# Substitutions in a nanobody against a DUF1904 protein

The target is a DUF1904 domain-containing protein from Bacteroidales.

Target sequence: MPFLRFHAVEKSRLDLVGERLISEIVRTLGCPRETVVIEAIDSSFISGHEQFQAYPFVKVEYFKRPLEQQNAVAKIIFECLKEIGYPESDVYFSFLEKDCYYENGEVIK

Starting nanobody, numbered sequentially rather than by an antibody scheme: QVQLQESGGGSVQAGGSLTLSCAASGYTEGIYSMGWFRQAPGKENEGVAAIVIEDGTTTYADSVKGRFTISRDNAKDTVYLRMNSLKPEDTAIYYCASQIFDPETRLYRSYWGQGTQVTVSS

A model of the two together, with the target as the first chain:
Amino acid sequence: MPFLRFHAVEKSRLDLVGERLISEIVRTLGCPRETVVIEAIDSSFISGHEQFQAYPFVKVEYFKRPLEQQNAVAKIIFECLKEIGYPESDVYFSFLEKDCYYENGEVIK
Amino acid sequence: QVQLQESGGGSVQAGGSLTLSCAASGYTEGIYSMGWFRQAPGKENEGVAAIVIEDGTTTYADSVKGRFTISRDNAKDTVYLRMNSLKPEDTAIYYCASQIFDPETRLYRSYWGQGTQVTVSS
């Protein structure tokens, strides 16, 4: 189940590319469409600025895939963000472990 | 100070057309993008259309594709939203927003206009 958590990205902008993000992620990972979760995270930044808008960072959490697929996911996210007004962004990955993941109270095998 | 000034809102019958404009001023660096966002009563702000100013790349919400067109002027500081085949569901306050480089923080920031009302009667 891929989780994409967008920080410093306005939800209303992210909505413009939400369907494309899902479609391209599904194509790249070969996962069911309904397993892709996209979140716009509301954040307050401690920097002396009222709003931190122009440098998104995106956490992708999923079960580890070959580097080729990982690189493709990172590029998809970057290109979508550019098109909605964010010319620069960071994407980083955190990998899930099966014996640490539960669906409806049951550990995934 | 960076300012975004919207104009062109108003009332129209369903099936009608309106064109919104938004002019940016007071910036010291280039504008990266401009876009239109809307909020209907009791609903969240949603994206309508965006344009990357330098290369003209456009993005549209699915609900407006084929009906709305975003464009920019030659000076690249004004954008337009041509709204055709308007529906009652398009009734909202329309906000212009822009991503403009802020030299103090060395980051792009969002700047928002005051909004202009569009009302579509059935």

All structures and substitution effects are inferred from computational predictions, not measured.

## T59V

T59V, in the binder's CDR2, is predicted to strengthen binding greatly. Threonine rests against the target's L16, while valine reaches both L16 and E83, two helical residues. Exchanging a hydroxyl for a methyl probably suits the leucine and the nonpolar stem of the glutamate. This candidate becomes the incumbent, the design on which further substitutions are made.

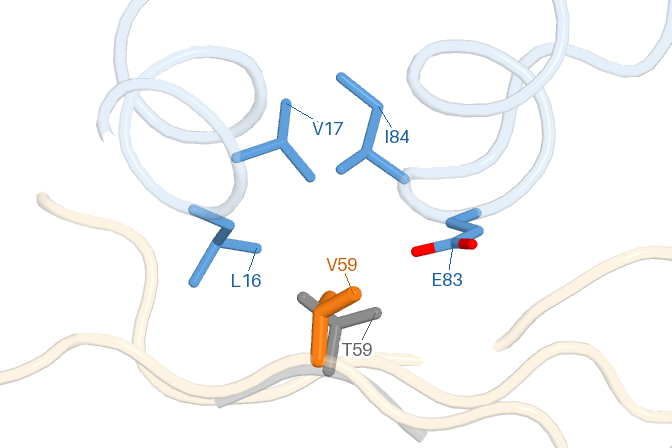
T59V, with the old side chain in gray, the new one in orange, and target residues L16, V17, E83 and I84 in blue. Only one of the repeated predictions is pictured each time, with dashes for its possible hydrogen bonds; the text goes by what most predictions agree on, which may be fewer bonds.

## Y32S

In CDR1, Y32S scores level with the incumbent and is not kept. Tyrosine hydrogen-bonds to the backbone of target K82 and lies against K82, G85 and P87. Serine retains the P87 contact and bonds to the G85 backbone instead. New hydrogen bonds, from binder S33 to target R13 and binder Q99 to target Y86, may offset the lost packing.

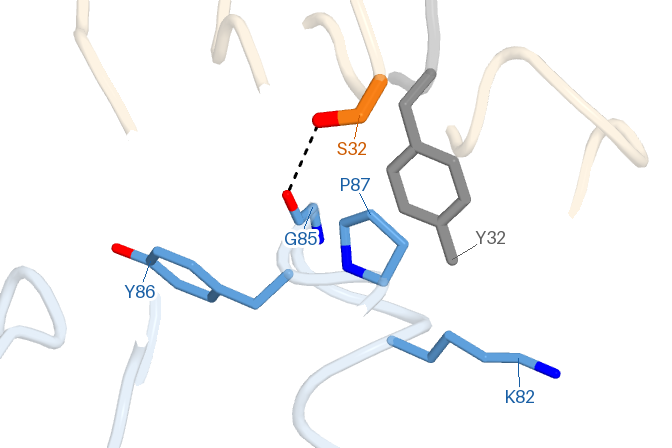
Y32S beside target K82, G85, Y86 and P87.

## R106K

The calculation favors R106K, in CDR3. Arginine has no stable partner on the target, whereas lysine lies against Y55 and E88 and forms a salt bridge with E88. Both side chains are positive, so charge alone cannot explain the gain. Contacts also shift elsewhere, suggesting a wider adjustment of the fit. K106 is carried forward.

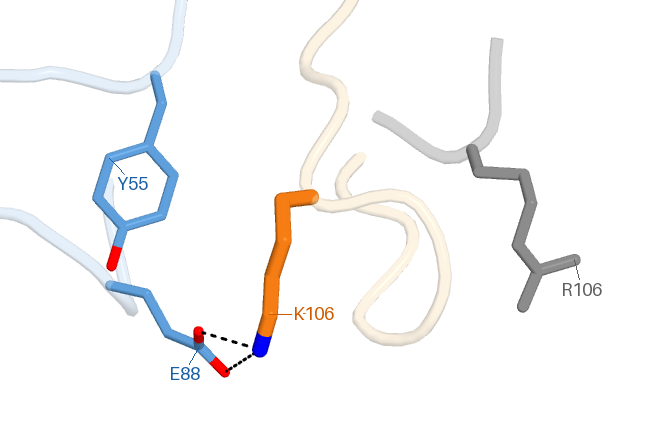
R106K near target Y55 and E88, with the old binder laid onto the new pose.

## Y108D

Y108D, also in CDR3, is expected to hurt severely. In the incumbent, Y108 nestles among target Q53, Y55, P56, Y86 and P87, pairs backbone to backbone with Q53, and hydrogen-bonds to the E88 backbone. With aspartate, the binder cannot be placed reliably. A short, charged side chain probably cannot replace a ring among these aromatic and proline residues. Y108 stays.

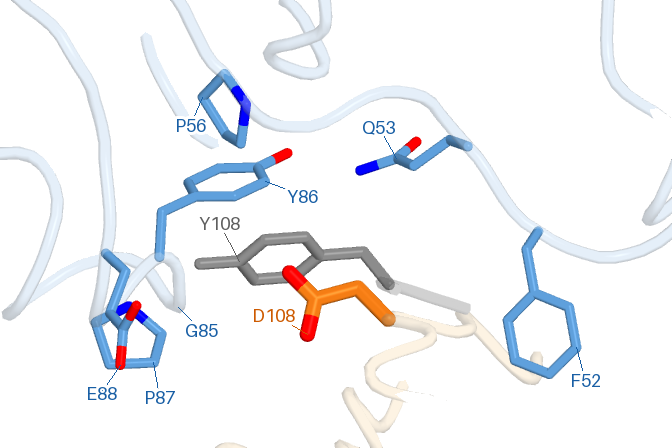
Y108D laid onto the earlier design's pose, among target residues including Q53, P56, Y86 and P87.

## S110D

The CDR3 substitution S110D scores far below the incumbent and is dropped. Serine hydrogen-bonds to target E10, so an aspartate here would bring two negative charges together. Repulsion is plausible, although the candidate yields no trustworthy complex in which to check it.

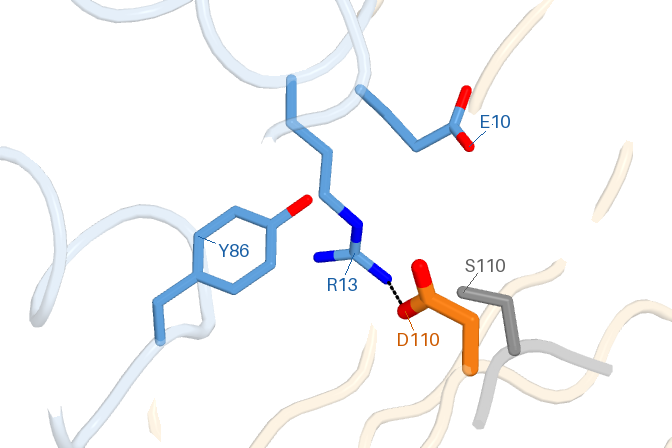
S110D with target E10, R13 and Y86.

## V59T

Restoring threonine in CDR2 with V59T is strongly disfavored by the calculation. The side chain still meets target L16 but loses E83, and binder F101 loses its contact with target P87. The exchange points to the same preference in both directions, which supports a nonpolar group at this position. V59 remains.

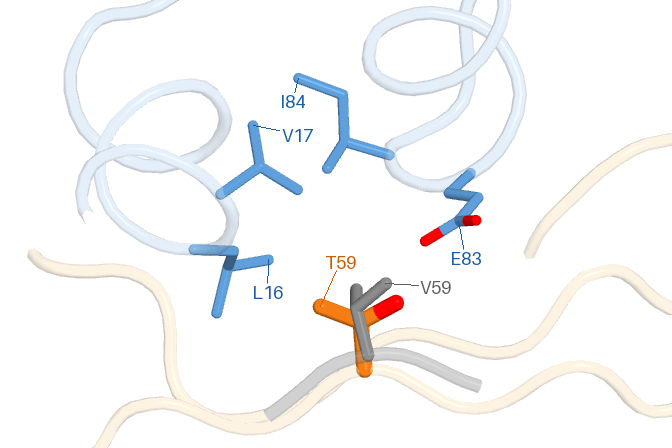
V59T beside target L16, V17, E83 and I84.

## V52R

V52R, in CDR2, is predicted to weaken binding greatly. Valine sits against target E83. Arginine might seem a natural partner for that glutamate, but in the model it loses the contact and lies near the positive K82. Lost packing and charge repulsion probably both contribute, and the incumbent keeps V52.

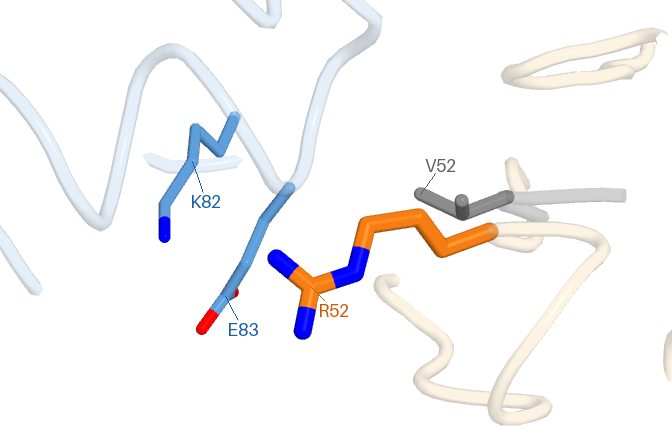
V52R next to target K82 and E83.

## I100N

I100N, in CDR3, is computed to be favorable and joins the incumbent. Neither isoleucine nor asparagine touches the target consistently, so direct contacts do not explain the result. Elsewhere, binder S110 gains hydrogen bonds to target Q53, and binder Y32 regains packing against target K82. The substitution may act indirectly, by changing how CDR3 sits.

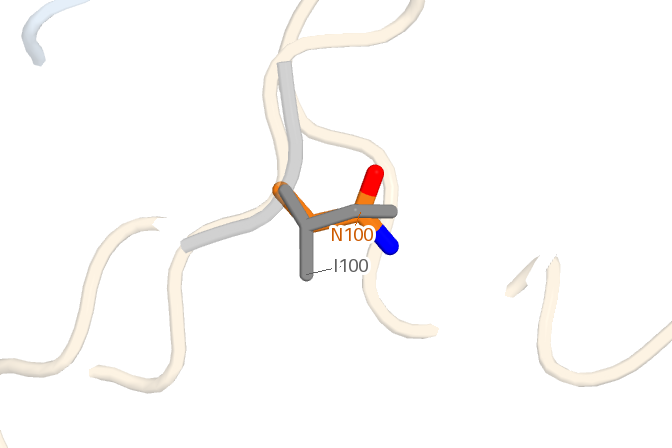
I100N, with no target residue close enough to be drawn.

## L107F

Predicted binding is essentially unchanged by L107F in CDR3. Leucine and phenylalanine both lean on target F52, and the ring finds no additional partner. A salt bridge appears between binder E44 and target K11, while binder R109 loses packing against target Q51. L107 is retained.

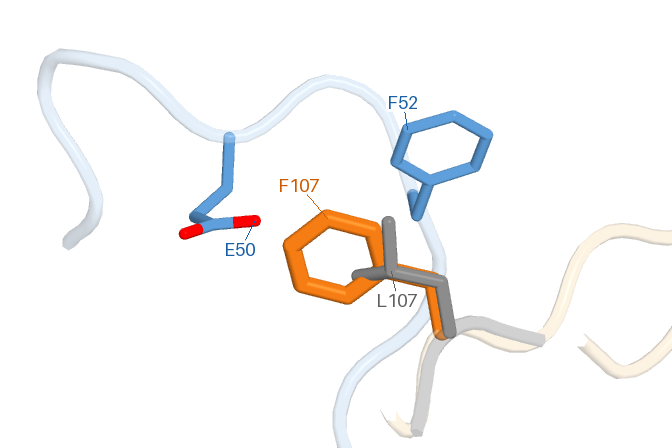
L107F near target E50 and F52.

## Y32Q

The calculation disfavors Y32Q in CDR1, so tyrosine stays. Glutamine keeps the contact with target P87 but gives up G85 and K82, including the hydrogen bond to the K82 backbone. CDR3 also loses some contacts with target Q53 and E88. Since serine is tolerated in an earlier design, losing the ring is not a full explanation. The difference may be that serine finds a replacement bond to the target backbone and glutamine does not.

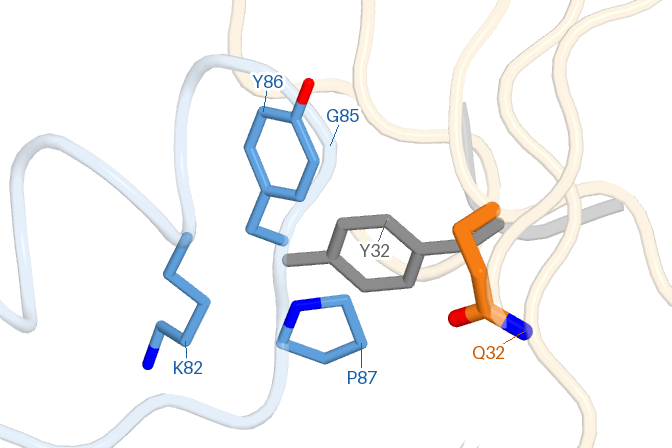
Y32Q beside target K82, G85, Y86 and P87.

## A97Q

At the base of CDR3, A97Q is computed to be about neutral and is not adopted. Alanine only grazes target R13, whereas glutamine hydrogen-bonds to both E10 and R13. However, binder V59 loses target E83, and binder S110 loses a bond to target Q53. These losses, together with the cost of removing water from polar groups, may cancel the gain.

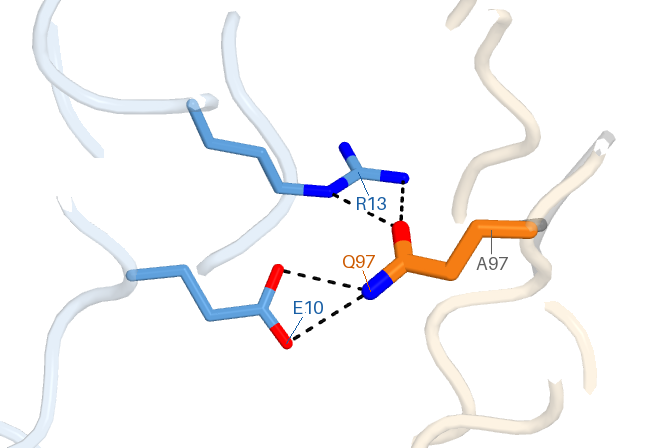
A97Q with target E10 and R13.

## Y108K

A large loss in binding is predicted for Y108K in CDR3. Lysine hydrogen-bonds to target Q53 and the A8 backbone, but of tyrosine's broad packing only the Y86 contact survives, and the backbone pairing with Q53 disappears. With both charges disfavored here, the likely need is for a wide aromatic surface. The incumbent stands.

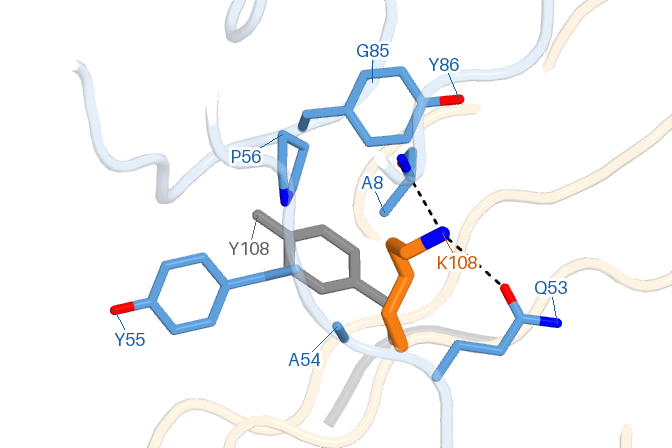
Y108K among target residues including A8, Q53, Y55, P56 and Y86.

## S110A

S110A, in CDR3, is expected neither to help nor to hurt, and serine is kept. By this stage S110 hydrogen-bonds to target Q53 rather than E10, while alanine makes only glancing contact with Q53. Those bonds appear dispensable, which suggests that the aspartate penalty comes from added charge or bulk more than from the missing hydroxyl.

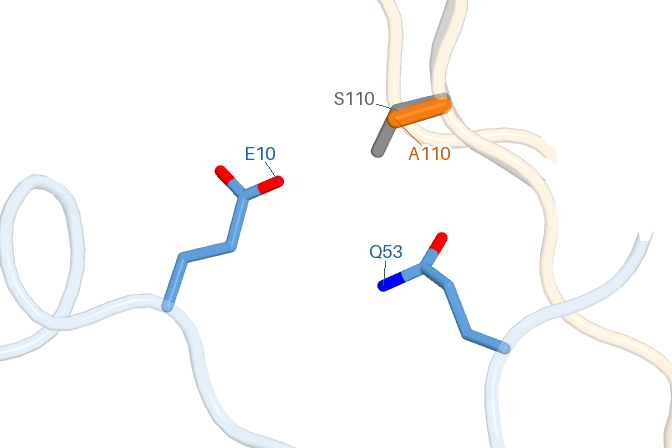
S110A near target E10 and Q53.

## K106R

Returning to arginine in CDR3 with K106R scores about the same as the incumbent, which keeps lysine. Arginine now forms the salt bridge with target E88 too, and it both touches and hydrogen-bonds to Y55. Lysine's earlier advantage therefore seems to depend on the surrounding loop, which now carries N100.

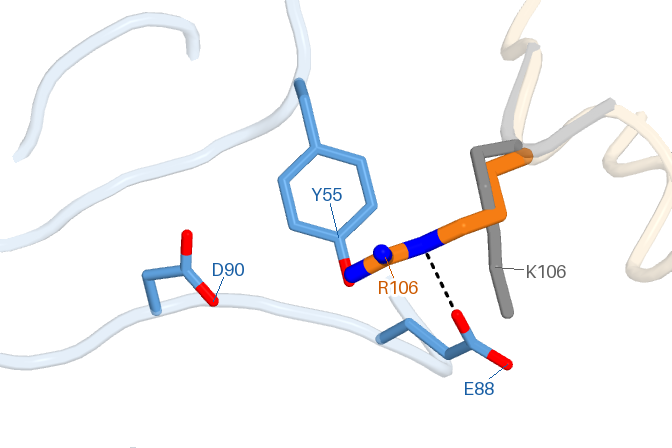
K106R with target Y55, E88 and D90.

## F101L

F101L, in CDR3, is computed to be unfavorable and is set aside. Phenylalanine lies against target P87 and E88, which leucine scarcely reaches. Binder K106 also loses target Y55, and binder S110 loses its bonds to target Q53. The larger ring probably both covers this patch and supports the rest of the loop.

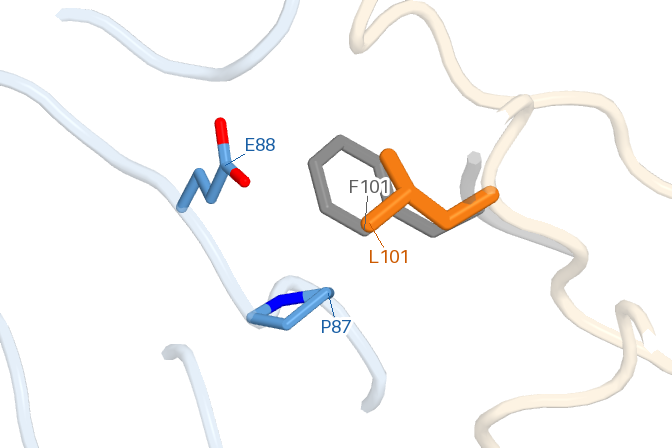
F101L beside target P87 and E88.

## R109N

The calculation is largely indifferent to R109N in CDR3. Arginine hydrogen-bonds to the backbone of target Q51 and rests on Q51 and F52, while asparagine merely brushes Q51 and Q53. Arginine's contacts thus appear to contribute little overall. The incumbent is unchanged.

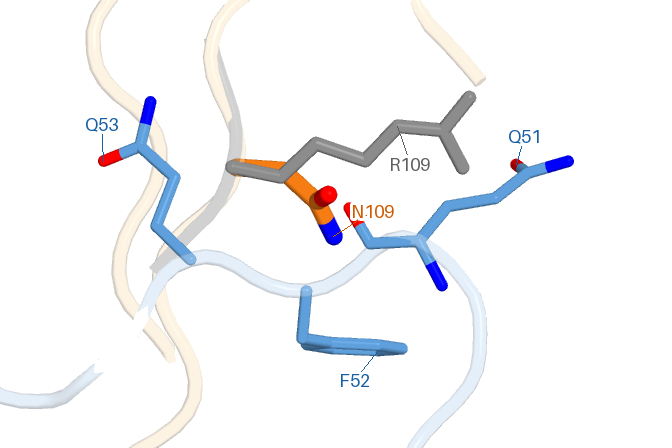
R109N near target Q51, F52 and Q53.

## The resulting design

The best design carries T59V, I100N and R106K. It is predicted to bind far more strongly than the starting nanobody, and its interface is modelled with confidence.

Final sequence: QVQLQESGGGSVQAGGSLTLSCAASGYTEGIYSMGWFRQAPGKENEGVAAIVIEDGTTVYADSVKGRFTISRDNAKDTVYLRMNSLKPEDTAIYYCASQNFDPETKLYRSYWGQGTQVTVSS

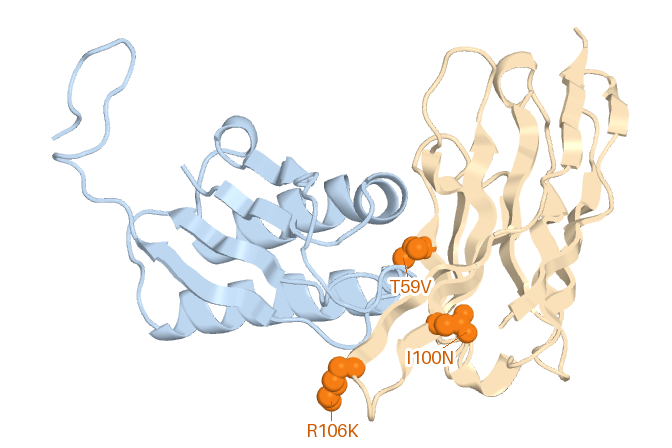
The whole final complex, with the target in pale blue, the binder in pale orange, and side chains that differ from the start as orange spheres.

## What this target wants from a binder

The predictions favor aromatic CDR3 side chains against the target's loops. Binder Y108 appears central, packing among target Q53, Y55, P56, Y86 and P87, while binder F101 covers P87 and E88. Against the helices, they favor compact nonpolar residues in CDR2, with V59 on target L16 and E83, and V52 on E83.

In supporting roles, the calculation prefers asparagine to isoleucine at binder position 100, apparently indirectly. With N100 present, either lysine or arginine at 106 can pair with target E88. Binder position 32 does best with a side chain that bonds to the target backbone, as tyrosine and serine do. Positions 97, 107 and 109 tolerate the substitutions tried, without predicted gain, as does 110 with alanine.

The predictions argue most strongly against aspartate or lysine at binder position 108, threonine at 59, arginine at 52 near target K82, and aspartate at 110 near target E10. Glutamine at 32 and leucine at 101 carry smaller but clear computed costs.